# Side-chain swaps in a minibinder against Desulfovibrio ribonuclease P protein

The target is the protein component of ribonuclease P from Desulfovibrio.

Target sequence: MSRLTFPRHVRVRRRAEFTACYERGRRYHTEHFLLFVLPREHVGDCTRTGMAVSRKVGNAVVRNRVKRLLREFFRLHSDLLPVHADLVAVAKRHTGGDALDLSRVTAEFLPLLRRIARRGRAAEACD

Starting binder sequence: PDEIFNIFGWTEEEWMMMLDIMVDVEDDFMKRNGLEPDEEFTEEEEREIFEETMKAFDEEFDQ

Computed backbone of the complex, before any changes:
């Protein structure tokens, strides 16, 4: 038993909630990251960003470095972020072992954000 | 604070675990099948990835 155990009915509810979130969201990949984009239900809401850098990526120094790179990228390119969505950048397991800098993070994310912006317009039209 | 972590009353740790499952399953799927990060999944691949993701979820929370 490696973790807190939920009652069965809570696990069933969590599973249904995860399924709904997974199906509503979009997942996009770069070499070092997954970008999870979840459309917000209310079009007037501001875009929000988040980061998930789990302990599998490395120690606290490594994880904080990855988080700083992501914050700086999002700060510098906030005008490219899709509107009316929650975005979470999730670090892949090998990211902590690779030498990343802002230039590489930028090279990975800019083409992806441009593709998402095009798809975001199509999704809004279908709503 | 990021509302996505609290949409269903999930803690940040629970959301990180769920996101970690998603990234691990999909990255492993791409590597096994020789897919590049900028390639889109087919409908069949999306179905397979979803099934693997939910299996990983069940395994993580059944212990």
């Amino acid at each position: 038993m490696s973790r807190l155990t939920f009652p069965r009915h809570v696990r069933v509810r969590r599973r249904a909630e995860f399924t709904a979130c997974y199906e509503r969201g979009r997942r996009y990949h770069t070499e070092h990251f997954l970008l999870f984009v979840l459309p917000r239900e209310h079009v007037g809401d501001c875009t929000r960003t988040g980061m998930a850098v789990s302990r599998k990526v490395g120690n606290a120094v490594v994880r904080n470095r990855v988080k700083r790179l992501l914050r700086e990228f999002f700060r510098l390119h906030s005008d490219l972020l899709p509107v009316h969505a929650d975005l979470v950048a999730v670090a892949k397991r090998h990211t902590g072992g690779d030498a990343l800098d802002l230039s590489r993070v930028t090279a990975e994310f800019l083409p992806l954000l441009r593709r998402i912006a095009r798809r975001g317009r199509a999704a809004e039209a279908c709503d | 604070p990021d509302e996505i972590f609290n949409i269903f009353g999930w803690t940040e740790e629970e959301w990180m675990m769920m996101l970690d499952i998603m990234v691990d399953v999909e990255d492993d799927f791409m590597k096994r099948n020789g897919l590049e990060p900028d390639e889109e999944f087919t409908e069949e691949e999306e179905r397979e990835i979803f099934e693997e993701t939910m299996k990983a979820f069940d395994e993580e929370f059944d212990q």

All structures and binding effects described here are computed predictions, not laboratory measurements.

1. Upon swapping M18D, V23A, T53I and F57Q into the starting baseline, the complex is predicted to form far less readily. Binder Met18, Thr53 and Phe57 originally surround target Phe18, while binder Val23 meets target Leu34, Val90 and Lys92. The variant cannot be placed reliably. Polar groups plausibly suit the aromatic patch poorly, though no swap is isolated.

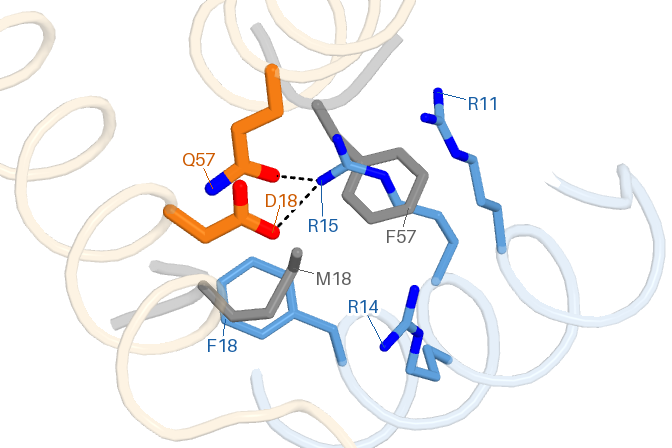
F57Q and M18D beside target Arg14, Arg15 and Phe18, with old side chains gray, new ones orange and target residues blue. Only one of the repeated predictions is pictured each time, with dashes for its possible hydrogen bonds; the description keeps to bonds found in a majority of the models.

2. The E3P and F5L changes seem to do little to predicted binding, and the baseline stays. Binder Glu3 loses its salt bridge to target Arg48, and the proline only grazes target Thr49. Binder position 5 gives up a marginal contact with target Met51. Neither original interaction appears essential.

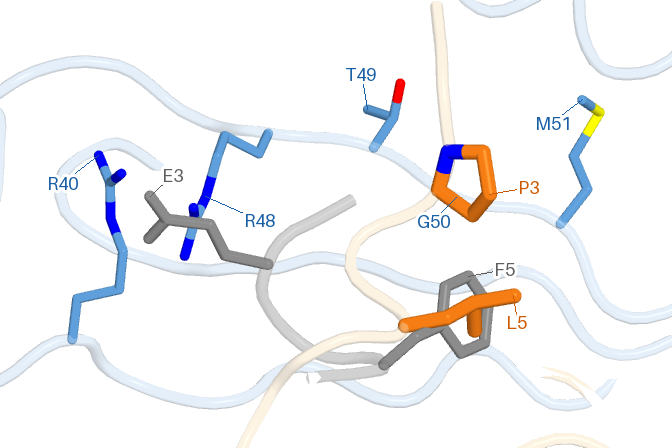
F5L and E3P near target Arg48, Thr49 and Met51.

3. The design with P1G and E3P is predicted to preserve affinity and is not adopted. Binder position 1 has no lasting target contact either way. The salt bridge to target Arg48 again appears dispensable, while binder Gln63 gains contact with target Arg3.

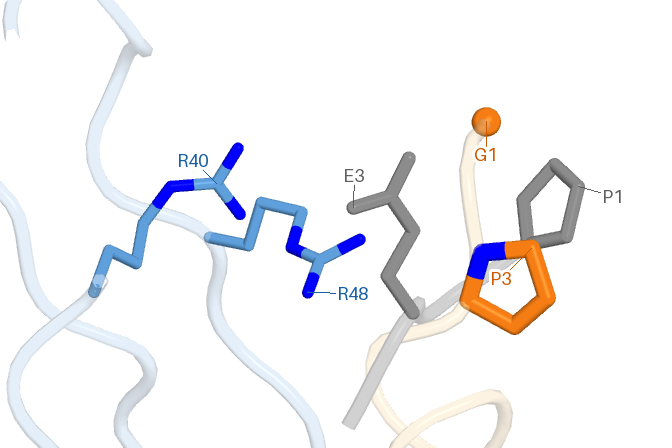
E3P and P1G with target Arg40 and Arg48.

4. Together, E3P, F8L, W10L and V23A likely leave modelled complex formation unaffected, so the baseline stays. Binder position 8 moves from target Glu17 to Ala20 and Cys21. Binder Leu10 still meets target Arg14 and Glu17, but lacks tryptophan's hydrogen bond and its reach to target Phe18. Binder Ala23 retains target Leu34 and Val90. Smaller nonpolar residues seem adequate in this combination.

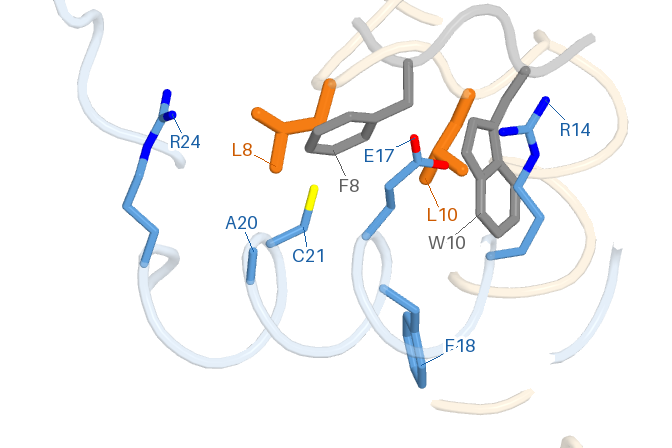
W10L and F8L near target Arg14, Glu17, Phe18, Ala20 and Cys21.

5. With E3Q, M22Q, F50L and D62Y, the complex is predicted to form less readily, and the swaps are dropped. Binder Met22 lies against target Phe18, Tyr22 and Phe36, whereas glutamine meets target Tyr22 and Arg27. Binder Leu50 loses target Thr19, and binder Tyr62 touches target Arg11 without the former salt bridge. Poorer coverage of the aromatic patch may contribute.

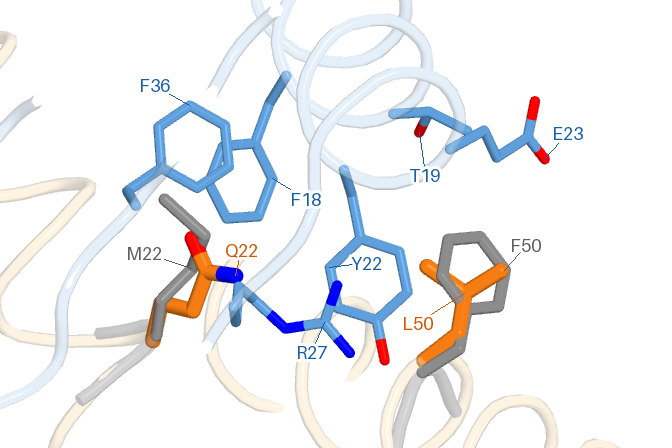
M22Q and F50L among target Phe18, Thr19, Tyr22, Arg27 and Phe36.

6. The E3N and E60W changes seem to make no real difference to predicted binding and are not kept. Binder Asn3 replaces the salt bridge to target Arg48 with a hydrogen bond. Binder position 60 stays out of steady contact, so the large ring adds no packing against the target.

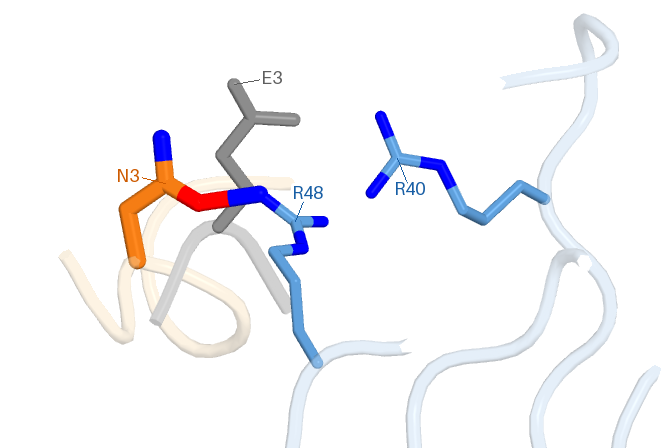
E3N beside target Arg40 and Arg48.

7. The design with D2L and D62S is computed to be affinity-preserving, leaving the baseline in place. Binder Leu2 settles against target Met51, where the aspartate only brushed target Thr49. Binder Ser62 gives up the salt bridge to target Arg11. The gain and loss may cancel, or both may be minor.

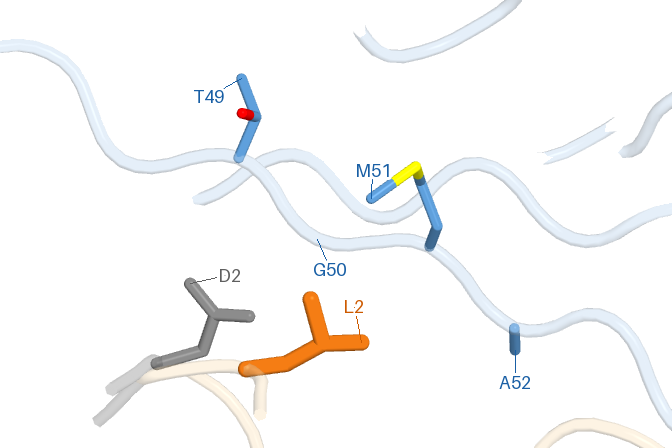
D2L near target Thr49, Gly50, Met51 and Ala52.

8. I4R, V23A, D38E and D58L are expected to disfavor complex formation and are discarded. Binder Ile4 rests on target Asp86 and Val88, whereas arginine lies against target Arg48 and hydrogen-bonds to the target's Thr49 backbone. Binder Leu58 cannot keep the salt bridge to target Arg15, and binder Phe57 loses target Arg14 and Arg15. Lost nonpolar packing and lost charge pairing could both matter.

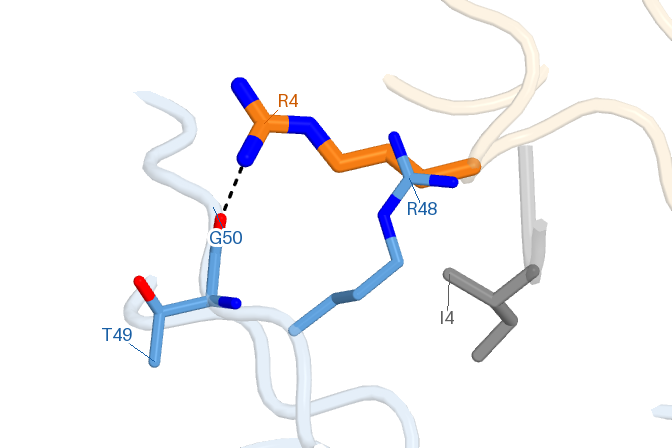
I4R near target Arg48, Thr49 and Gly50, with the old binder overlaid on the new pose.

9. Upon V23M and F61E, the modelled complex forms far less readily, and the baseline stays. Binder Phe61 contacts target Phe6 and Arg11, but glutamate finds no stable partner. Binder Met23 keeps target Val90 and Lys92 while losing Leu34. The binder shifts, and its Asp20 loses the salt bridge to target Lys56. Either the missing ring or the longer residue at 23 could be responsible.

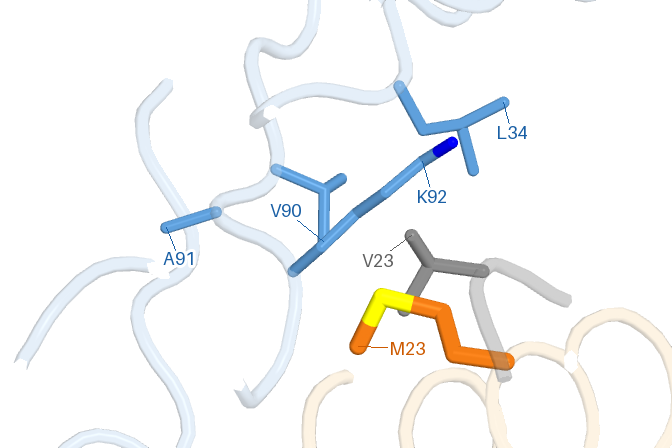
V23M beside target Leu34, Val90 and Lys92.

10. The E3Q, M16F, D20K and M22F changes seem to hurt predicted binding greatly and are dropped. Binder Asp20 normally hydrogen-bonds to target Ser54 and pairs with target Lys56, which a lysine would probably repel. Rigid rings may also fit poorly where the flexible methionines sit. No dependable bound structure emerges to check either explanation.

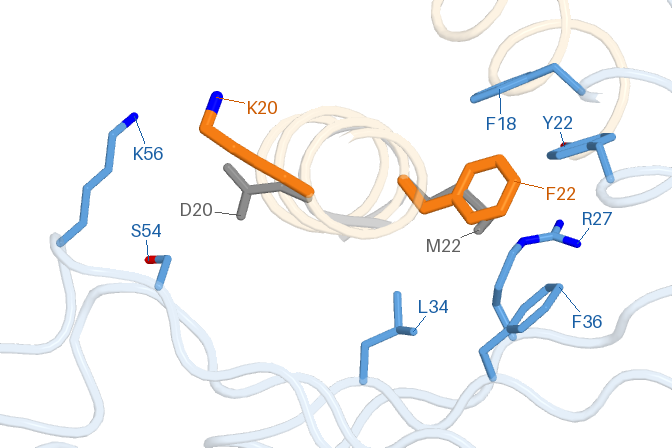
M22F and D20K with target Phe18, Tyr22, Phe36, Ser54 and Lys56.

11. The design with W10L and M30K is predicted to retain about the same affinity and is not adopted. Binder Leu10 only skims target Arg14 and Glu17, again suggesting that the tryptophan is replaceable. Binder Lys30 lies against target His29 as methionine does, perhaps through its similarly long carbon chain.

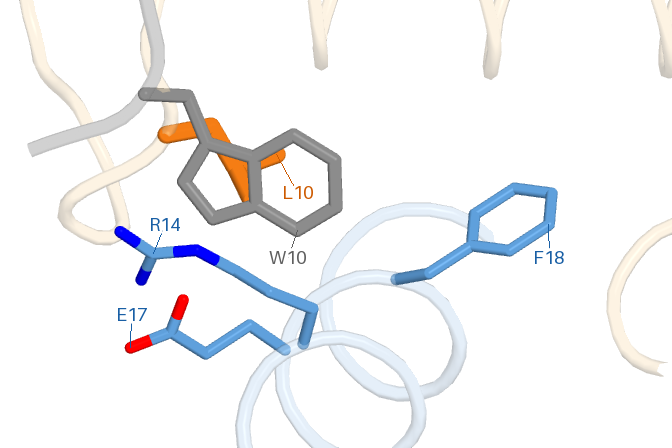
W10L near target Arg14, Glu17 and Phe18.

12. I7Y, L19Q, E26R and E46L are predicted to strongly disfavor complex formation, so the baseline stays. Binder Glu26 and Glu46 originally pair with target Arg27, and binder Leu19 covers target Phe36, Ala52 and Val90. The variant's placement is uncertain, but reversing a complementary charge, removing another and making a nonpolar contact polar are all plausible costs.

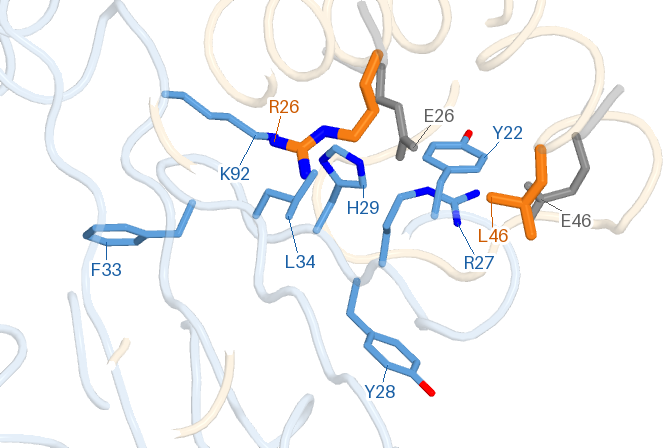
E26R and E46L near target Tyr22, Arg27 and His29, with the variant overlaid on the earlier pose.

13. With P1G, N6G, W15V and D24N, the complex is predicted to form more readily, and this design becomes the baseline. Binder Asn24 gives up salt bridges to target Lys56 and Arg93 but still touches the latter, which now pairs with binder Asp28. Binder Val15 loses target Cys21, and the new glycines make little or no target contact. These contacts do not clearly explain the gain.

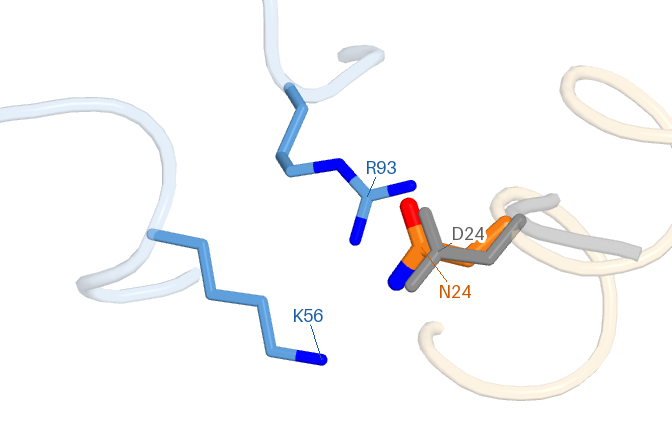
D24N beside target Lys56 and Arg93.

14. The M22I, V23Y, E26D and F50K changes seem to hurt modelled binding severely and are discarded. Binder Ile22 loses target Phe36, and binder Tyr23 loses target Leu34 and Val90. Binder Asp26 still pairs with target Arg27, and binder Lys50 gains a salt bridge to target Glu23. Charge pairing apparently fails to offset the lost nonpolar packing.

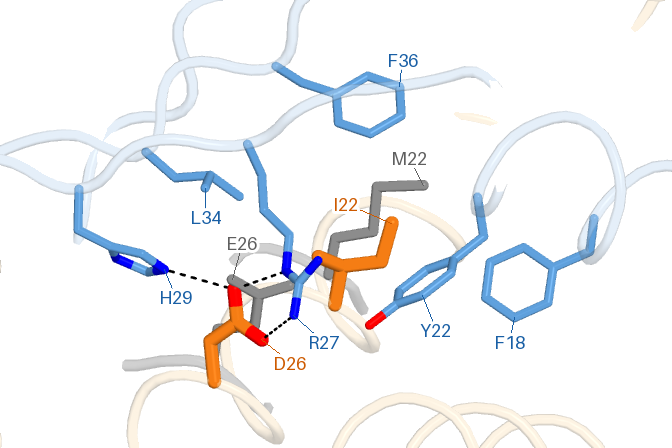
M22I and E26D among target Tyr22, Arg27, His29 and Phe36.

15. The design with G1S and M18F is computed to be affinity-enhancing, and both swaps enter the baseline. Binder Met18 touches target Phe18 and Cys21, and phenylalanine keeps these while reaching target Tyr22 and Phe36. Binder Phe8 also gains target Phe36, as binder Leu19 loses it. Because binder Ser1 has no persistent contact, fuller aromatic packing is the likelier cause, though it is not tested alone.

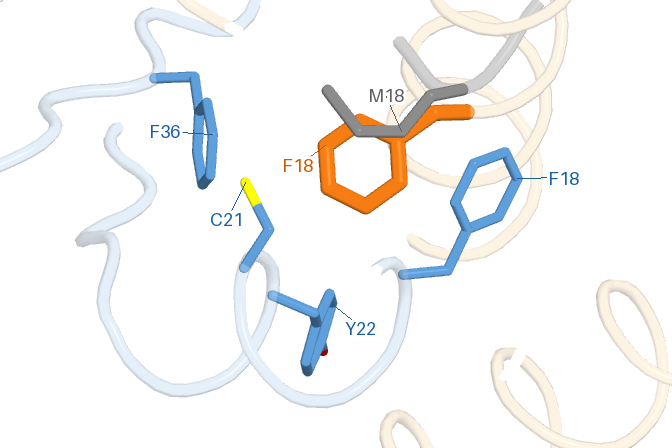
M18F among target Phe18, Cys21, Tyr22 and Phe36.

16. I4A, W10L, F18M and F61R likely disfavor modelled complex formation and are not kept. Binder Met18 no longer reaches target Tyr22, and binder Ala4 trades packing against target Ala52 and Val88 for a backbone hydrogen bond to target Met51. Binder Phe61 spans target Arg11, Arg14, Arg15 and Phe18, whereas arginine meets only the like-charged Arg11. Reduced packing and repulsion may both contribute.

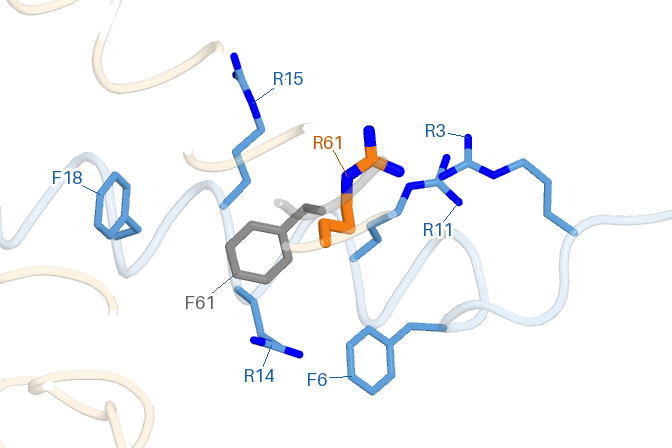
F61R near target Arg11, Arg14, Arg15 and Phe18.

17. Upon E14I, E26K, M54F and F61M, the complex is predicted to form far less readily, and the baseline stays. Binder Ile14 loses the salt bridge to target Arg14, and binder Lys26 puts a positive charge beside target Arg27. Binder Met61 touches only target Phe6 and Arg11, and the whole binder shifts. Broken charge pairing is a plausible cause, although the other swaps may share in it.

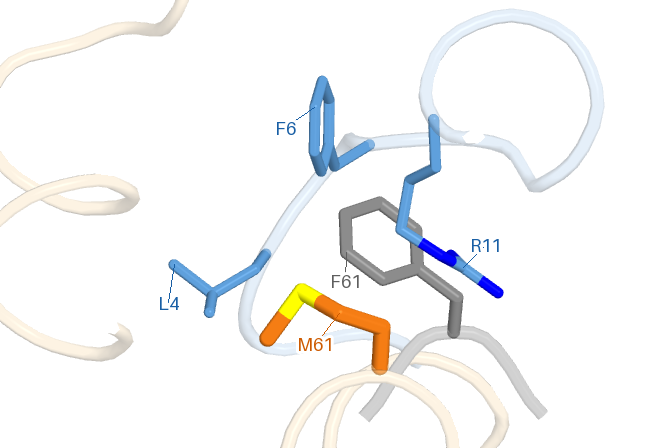
F61M near target Leu4, Phe6 and Arg11, with the old binder overlaid on the new pose.

Design 15 is the best overall and is predicted to bind far better than the start, with a confidently modelled interface. Its net swaps are P1S, N6G, W15V, M18F and D24N.

Final binder sequence: SDEIFGIFGWTEEEVMMFLDIMVNVEDDFMKRNGLEPDEEFTEEEEREIFEETMKAFDEEFDQ

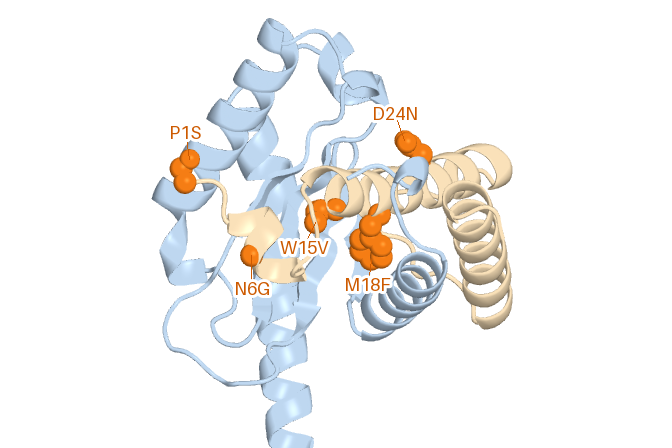
The final complex, with the target pale blue, the binder pale orange and side chains that differ from the start as orange spheres.

The predictions favor a nonpolar binder face edged with acidic residues. On the binder's second helix, Phe18 and Met22 together cover target Phe18, Tyr22 and Phe36. Binder Leu19 and a small nonpolar residue at 23 cover the strand surface around target Leu34, Ala52 and Val90. Binder Ile4 and Phe8 extend this packing from the first helix, while binder Phe50, Phe57 and Phe61 bring rings from the third against the target's helical surface.

Around that core, the favored design pairs binder Glu14 with target Arg14, binder Asp20 with target Lys56, binder Glu26 and Glu46 with target Arg27, and binder Asp58 with target Arg15. Binder Asp27 and Asp28 meet target Lys92 and Arg93, respectively. Binder positions 1, 3, 10, 30 and 60 appear more tolerant.

The predictions argue against positive charge at binder positions 20 and 26, polar residues at 18, 19, 22 and 57, larger residues at 23, and loss of the rings at 50 and 61. Because every design combines swaps, each of these preferences remains an inference.